Side-chain substitutions in a minibinder against a quorum-sensing regulator

The target is a quorum-sensing regulator from the bacterial phylum Pseudomonadota, and the chain used here may be a single domain of it.

Target sequence: MEKRTPHTRLLKVKELVLKGNVKSTRTARDGAEELGLSFRDMCDVVCELTSADFYKSMTTHQDHTIWQDVYRPMLSCGRVYLKITVIDDVLIVSFKEL

The binder is an 89-residue helical miniprotein that starts from this sequence: SKLMEYRIEQDLKAMSREEIKKELKKVILFVAVIAKDEGEDDEEEDGGLTDSQLVKKVDNMSDDELKKLYRRKKKRLMRRLGEDDEENQ

The two are predicted to dock like this:
Amino acid sequence: MEKRTPHTRLLKVKELVLKGNVKSTRTARDGAEELGLSFRDMCDVVCELTSADFYKSMTTHQDHTIWQDVYRPMLSCGRVYLKITVIDDVLIVSFKEL
Amino acid sequence: SKLMEYRIEQDLKAMSREEIKKELKKVILFVAVIAKDEGEDDEEEDGGLTDSQLVKKVDNMSDDELKKLYRRKKKRLMRRLGEDDEENQ
């Protein structure tokens, strides 16, 4: 399923990241590393997102109860596909060049 | 790894039964999200239960069952997050 509104409000996402309630997958860190970005840089990118960066929200799990929000921010290194899931903590699932 | 197992046991020592249940439910769902995103959905380790069914079952597990499942799921999550060597940042 897909929708055109964030599943988790961006302000809430930023609050969680600032509290340190954020993790990333190995895949996301590898993608960031290919762009010369650290985990801390990924967190900074999340905290700088705007509503204009939002692309879509989607479920990819069979259960349909787990939503993922996709943002496509333009960074100095290029446009990035940034996918997060929020379950108490922010999980950065994807971080890669478009 | 030895550090990963140590951290898991410290979690279990520090948490009440209710905290373990809450944390375990979160861990189950994160593992499911990562497995789906990476295309590894053919596991049968949970007795054929869906992730939602497993989360519902947590509330009625014995303390021993909770801790055993927490160790298994948390270890898997930590490996997928690459957290077995994070101290060396």

The site on the target centres on a strand surface bearing K83, T85, L91 and V93, with the loop residues I66 and I87 alongside. Around it lie a polar loop from T60 to D63, the acidic pair D88 and D89, and a basic stretch containing K23, R26 and R29. Helix 2 of the binder lies across the centre, helix 3 meets the polar loop, and the end of helix 4 meets the basic stretch.

All structures and binding effects described here are computed predictions rather than measurements. Each step makes one substitution in the binder and compares the result with the reference, the best design up to that point.

Step 1 makes the substitution K36D in helix 2, where the lysine rests against target T60 and H61. The variant scores far above the starting design and becomes the reference. The aspartate keeps both contacts and adds hydrogen bonds to the H61 side chain and to the backbone of target H61 and Q62. Nearby, binder V33 shifts from target I66 to V93. A short carboxylate can accept hydrogen bonds from backbone amides, as lysine cannot, which probably explains the gain.

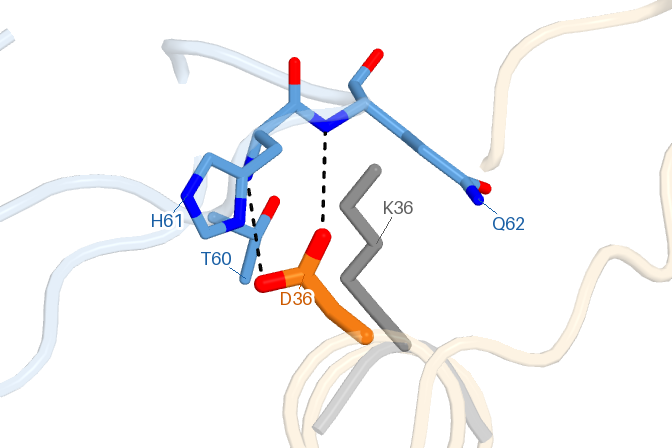
K36D beside target T60, H61 and Q62, with the old side chain in gray, the new one in orange and target residues in blue. The close-ups each come from a single predicted structure, whose polar contacts are dashed; a bond that most other predictions lack is treated as absent in the text.

In step 2, V33Q replaces a helix 2 valine that sits against target T85 and V93. The substitution is predicted to be severely damaging, and valine stays. The glutamine cannot be placed with confidence, so its contacts are unknown. A longer, polar side chain plausibly fits poorly on this largely nonpolar patch.

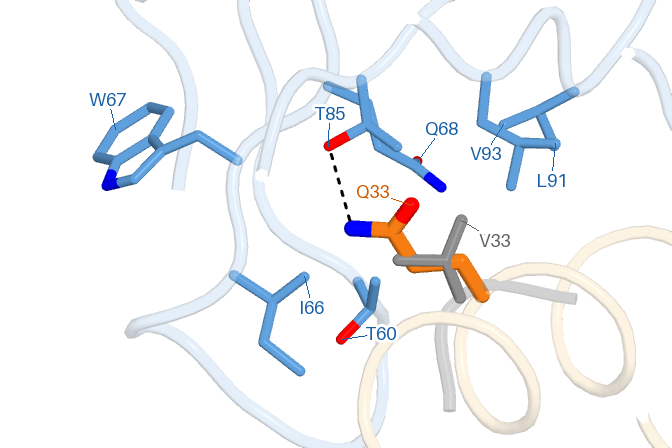
V33Q among target residues including I66, Q68, T85, L91 and V93.

Step 3 turns to helix 4 with R79W, at an arginine that only grazes target R26. This variant scores below the reference and is set aside. The tryptophan has a backbone hydrogen bond with R26, which does not account for the loss. One possibility is that the bulky ring finds no surface to bury itself against.

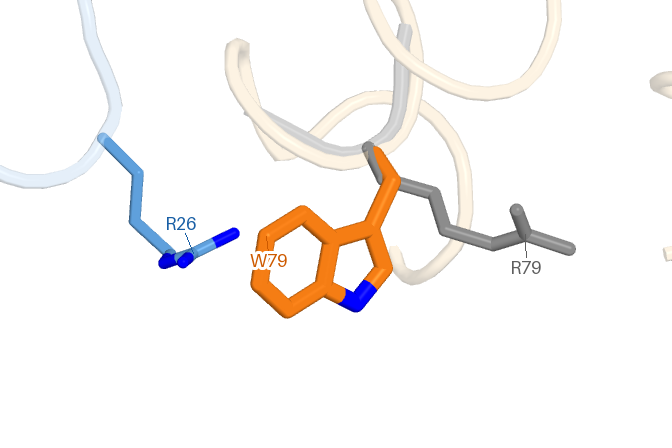
R79W shown with target R26.

E43Q, in step 4, removes the charge from a binder loop residue that lightly brushes target Q62. The change is predicted to be tolerated, without benefit, and is not kept. The glutamine has no lasting contact with the target, and binder E38 loses its hydrogen bond to target T27. The charge at position 43 appears to matter little.

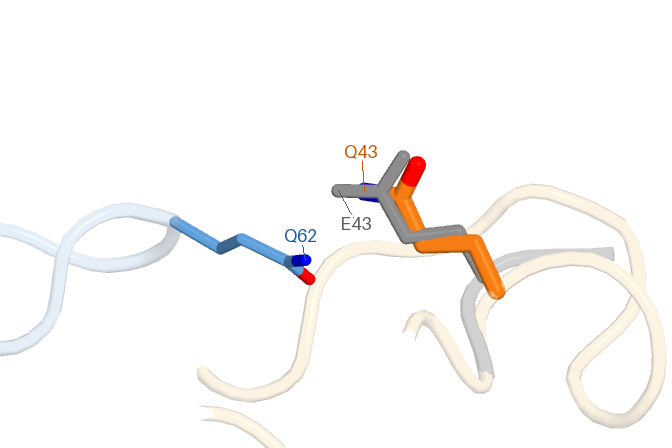
E43Q shown with target Q62.

Step 5 tests E83L in the loop after helix 4, where the glutamate forms a salt bridge with target K23. The result falls far below the reference, so glutamate is retained. Leucine finds no steady partner, although binder K26 gains contact with target D88. The likely cost is the lost charge pair, which a hydrocarbon side chain cannot replace.

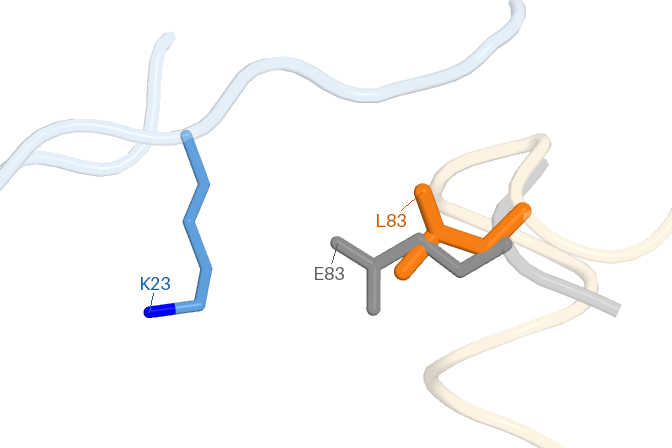
E83L shown with target K23.

In step 6, D42P alters a loop aspartate that has no consistent contact with the target. The variant scores above the reference and takes its place. Proline makes no steady contact here either, while binder F30 gains target T85 and binder L81 loses target K23. These shifts offer no clear explanation. Proline restricts the backbone, so it may hold the loop in a shape suited to the complex.

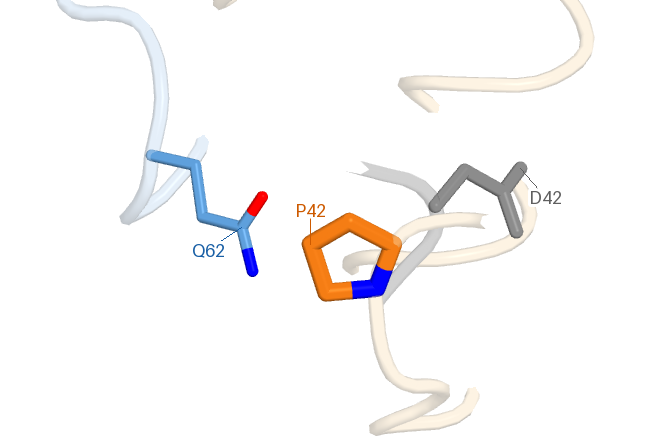
D42P shown with target Q62.

Step 7 introduces L81M in helix 4, where the leucine has a backbone hydrogen bond with target R29. The two designs score about level, and the reference stands. Methionine preserves that bond and lies against target K23, S24, T25 and L91. Its wider reach may be offset by the cost of ordering a flexible side chain, a reminder that added contacts need not improve a design.

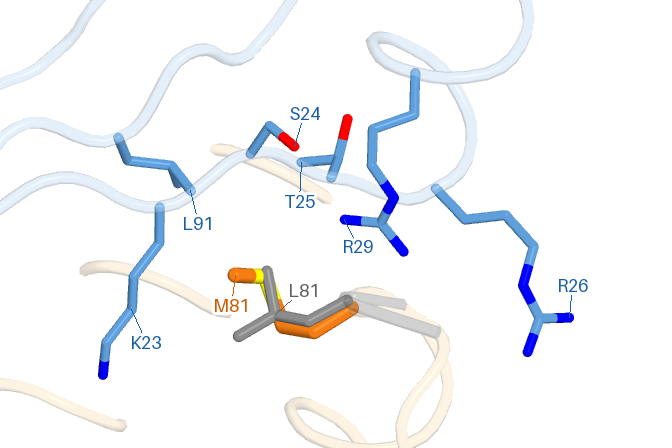
L81M with target K23, S24, T25, R26, R29 and L91.

Step 8 makes F30I in helix 2, whose phenylalanine spans target T85, I87, D89 and L91. The substitution is predicted to be tolerated but is not carried forward. Isoleucine reaches only I87. Around it, binder V33 gains target I66, binder L29 loses I87, and the salt bridge from binder K26 moves from target D89 to D88. The aromatic ring seems dispensable when another hydrophobic group takes its place.

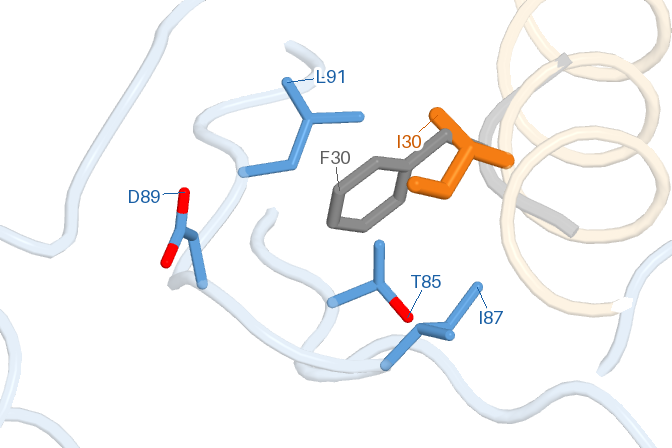
F30I with target T85, I87, D89 and L91.

L81H, in step 9, returns to the leucine that shares a backbone hydrogen bond with target R29. It scores far below the reference and is discarded. Histidine bonds to the backbone of target S24 instead, and the link to R29 disappears. Binder K26 also loses its salt bridge with target D89, and binder F30 its contact with target T85. Since leucine and methionine both serve, the position probably needs a nonpolar chain and accommodates a rigid, polar ring poorly.

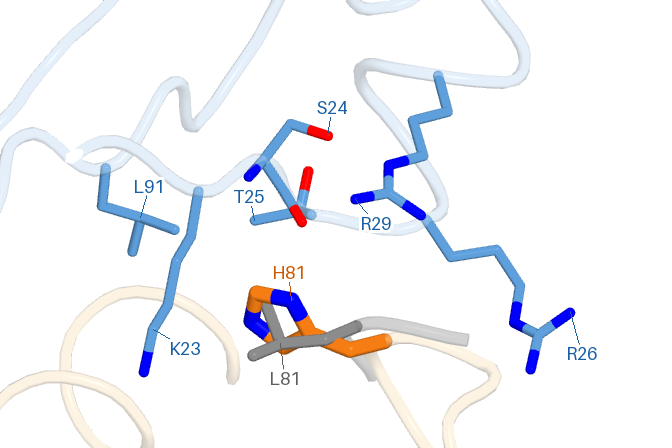
L81H with target K23, S24, T25, R26, R29 and L91.

Step 10 applies D37G to a helix 2 aspartate that pairs with target K83 and rests on target V93. The predicted damage is large, and aspartate remains. Glycine holds no steady contact with the target. Loss of the salt bridge and packing is the likely cause, though glycine also tends to destabilize helices, and this step cannot separate the effects.

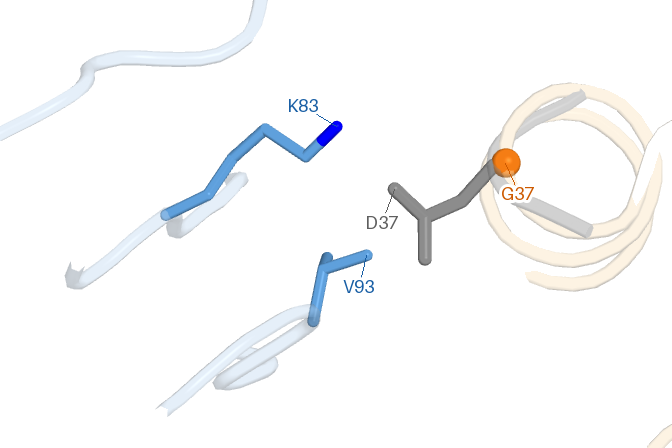
D37G with target K83 and V93.

In step 11, K22I changes a helix 2 lysine that just reaches target D88. The variant scores below the reference, which is unchanged. Isoleucine makes no stable contact, and binder K26 switches its salt bridge from target D89 to D88. The lysine may contribute by attraction to this acidic loop, since charges act even without close packing.

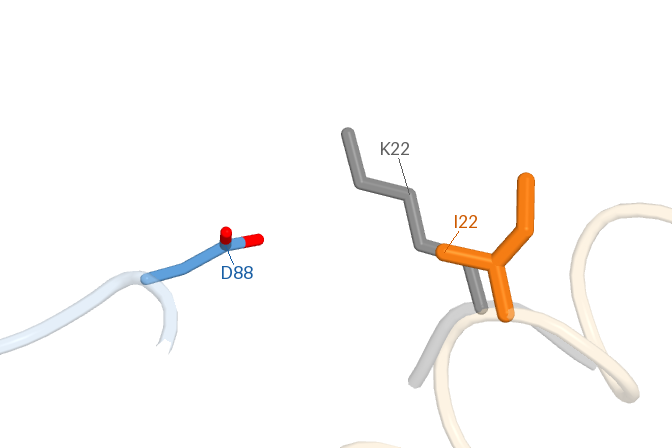
K22I shown with target D88.

Step 12 makes D51P in helix 3, where the aspartate lies close to another negative charge, target D63. This substitution is predicted to be advantageous and joins the reference. Proline nestles against target D63 and I66. Relief of charge repulsion probably helps, together with the new packing, and a position at the start of a helix generally suits proline.

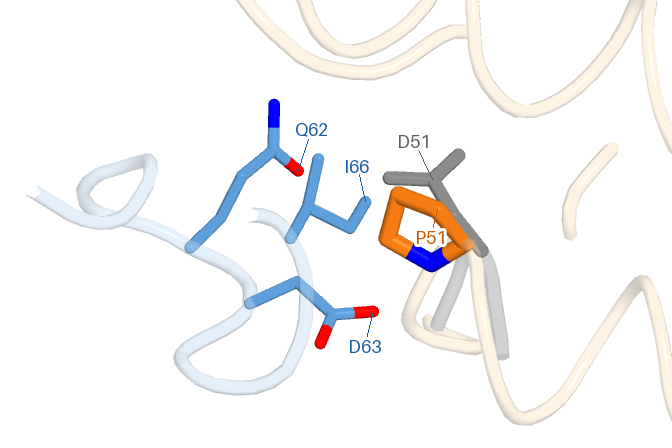
D51P with target Q62, D63 and I66.

T50H, in step 13, alters the preceding loop residue, a threonine in marginal contact with target Q62 and D63. It scores about the same as the reference, so threonine is kept. Histidine lies against Q62 and forms a hydrogen bond to its backbone. That bond may merely replace one made with water, leaving little net gain.

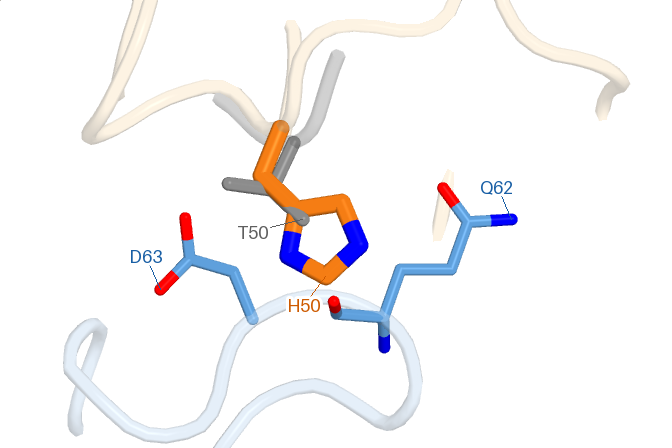
T50H with target Q62 and D63.

Step 14 tests R80Y in helix 4, where the arginine's backbone is hydrogen bonded to that of target R26. The variant scores above the reference and replaces it. Tyrosine keeps the same bond, while binder K26 trades target D89 for D88 and binder F30 loses target T85 and D89. No new tyrosine contact explains the gain. Removing a positive charge near the target's basic stretch may help, or the ring may support the end of the helix.

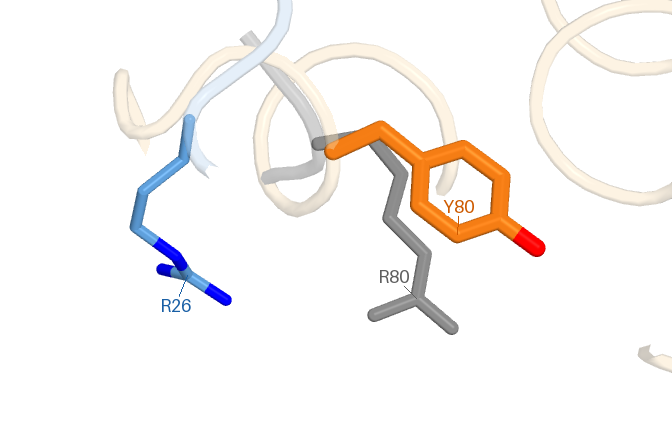
R80Y shown with target R26.

In step 15, R79E reverses the charge of the neighbouring arginine, still in glancing contact with target R26. The reversal is predicted to be tolerated, with no advantage, and is not adopted. Glutamate has a backbone hydrogen bond with R26, as tryptophan did. Taken together, the variants suggest that this position accepts flexible polar residues of either charge more readily than a large aromatic one.

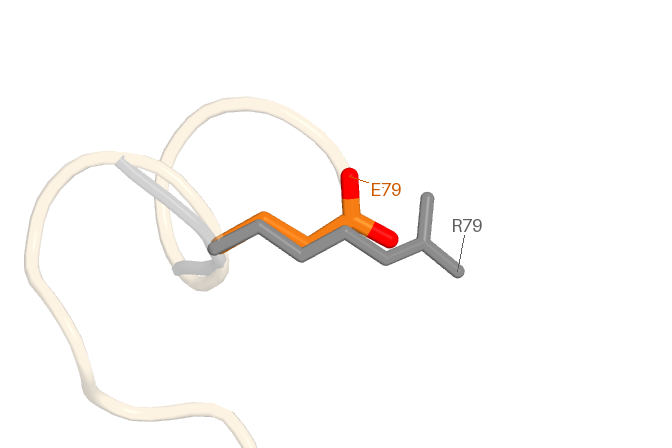
R79E, with no target residue near enough to be drawn.

Step 16 makes P51V, replacing the proline that sits against target D63 and I66. Valine scores below proline, which stays in the reference. The new side chain only skims those two residues, and binder S52 loses a hydrogen bond to target T65. Valine is also uncharged, so proline's advantage seems to involve its shape or backbone constraint as well as the absence of an acid.

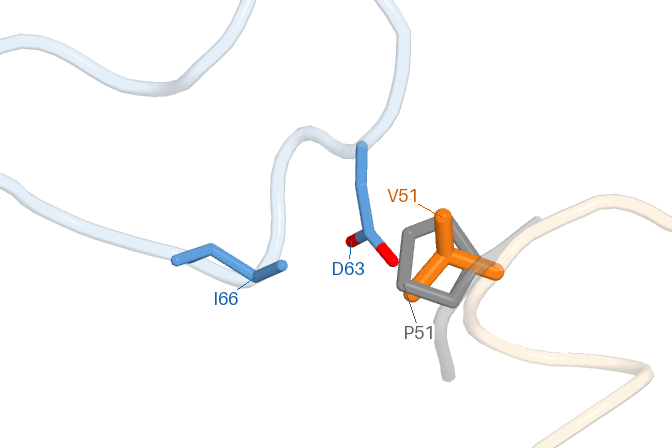
P51V with target D63 and I66.

Y80E, in step 17, replaces the tyrosine whose main chain bonds to that of target R26. The substitution is predicted to be damaging and is dropped. The backbone bond persists and binder F30 and L81 regain some packing, but binder E38 loses its hydrogen bond to target T27. If charge alone governed this position, an acid should do well near the basic stretch. The tyrosine ring therefore probably contributes something that the target contacts do not reveal.

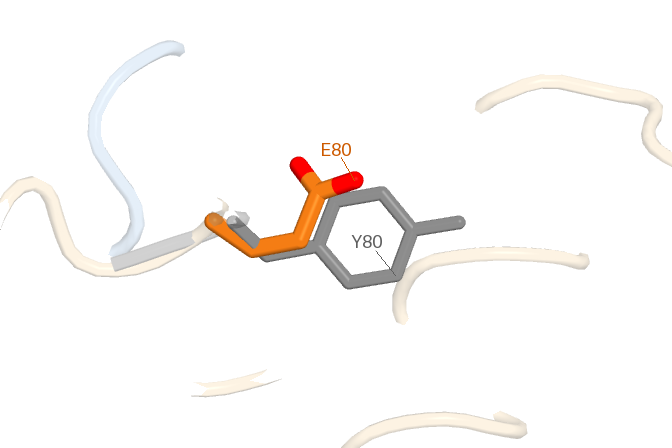
Y80E, with no target residue near enough to be drawn.

The best design of the series is K36D+D42P+D51P+R80Y. It scores far above the starting design, and its interface is predicted with confidence. In this model, binder P42 touches target Q62, and binder D84 forms a salt bridge with target R26.

Final sequence: SKLMEYRIEQDLKAMSREEIKKELKKVILFVAVIADDEGEDPEEEDGGLTPSQLVKKVDNMSDDELKKLYRRKKKRLMRYLGEDDEENQ

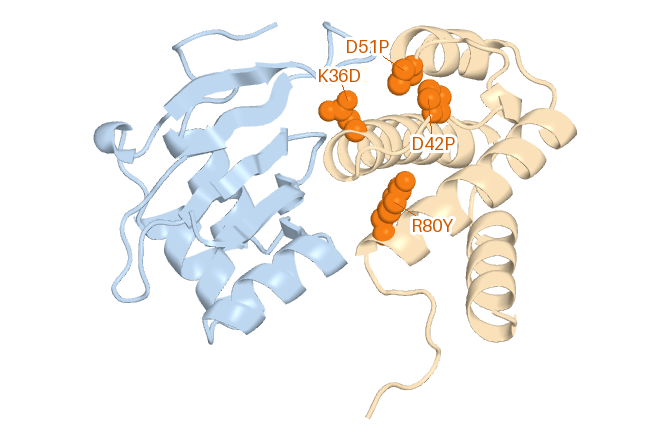
The whole final complex, with the target in pale blue, the binder in pale orange and the side chains that differ from the start as orange spheres.

The predictions favor a binder that lays a nonpolar helix face, here L29, F30, V33 and I34, across target I66, T85, I87, L91 and V93. Position 33 prefers compact valine to glutamine, whereas position 30 accepts phenylalanine or isoleucine. Around this core they favor well-placed acids: binder D36 for hydrogen bonds to the target's H61 loop, binder D37 for target K83, and binder E83 for target K23. Lysine is preferred at binder position 22, which faces the target's acidic loop together with binder K26.

At the margins, the predictions favor proline at binder positions 42 and 51, tyrosine at 80, and leucine or methionine at 81, with backbone hydrogen bonds to target R26 and R29 preserved. Positions 43 and 50 appear indifferent to the substitutions tried. The changes to avoid, by these predictions, are polar side chains at 33 or 81, removal of the acids at 37 or 83, lysine at 36, acids at 51 or 80, and tryptophan at 79.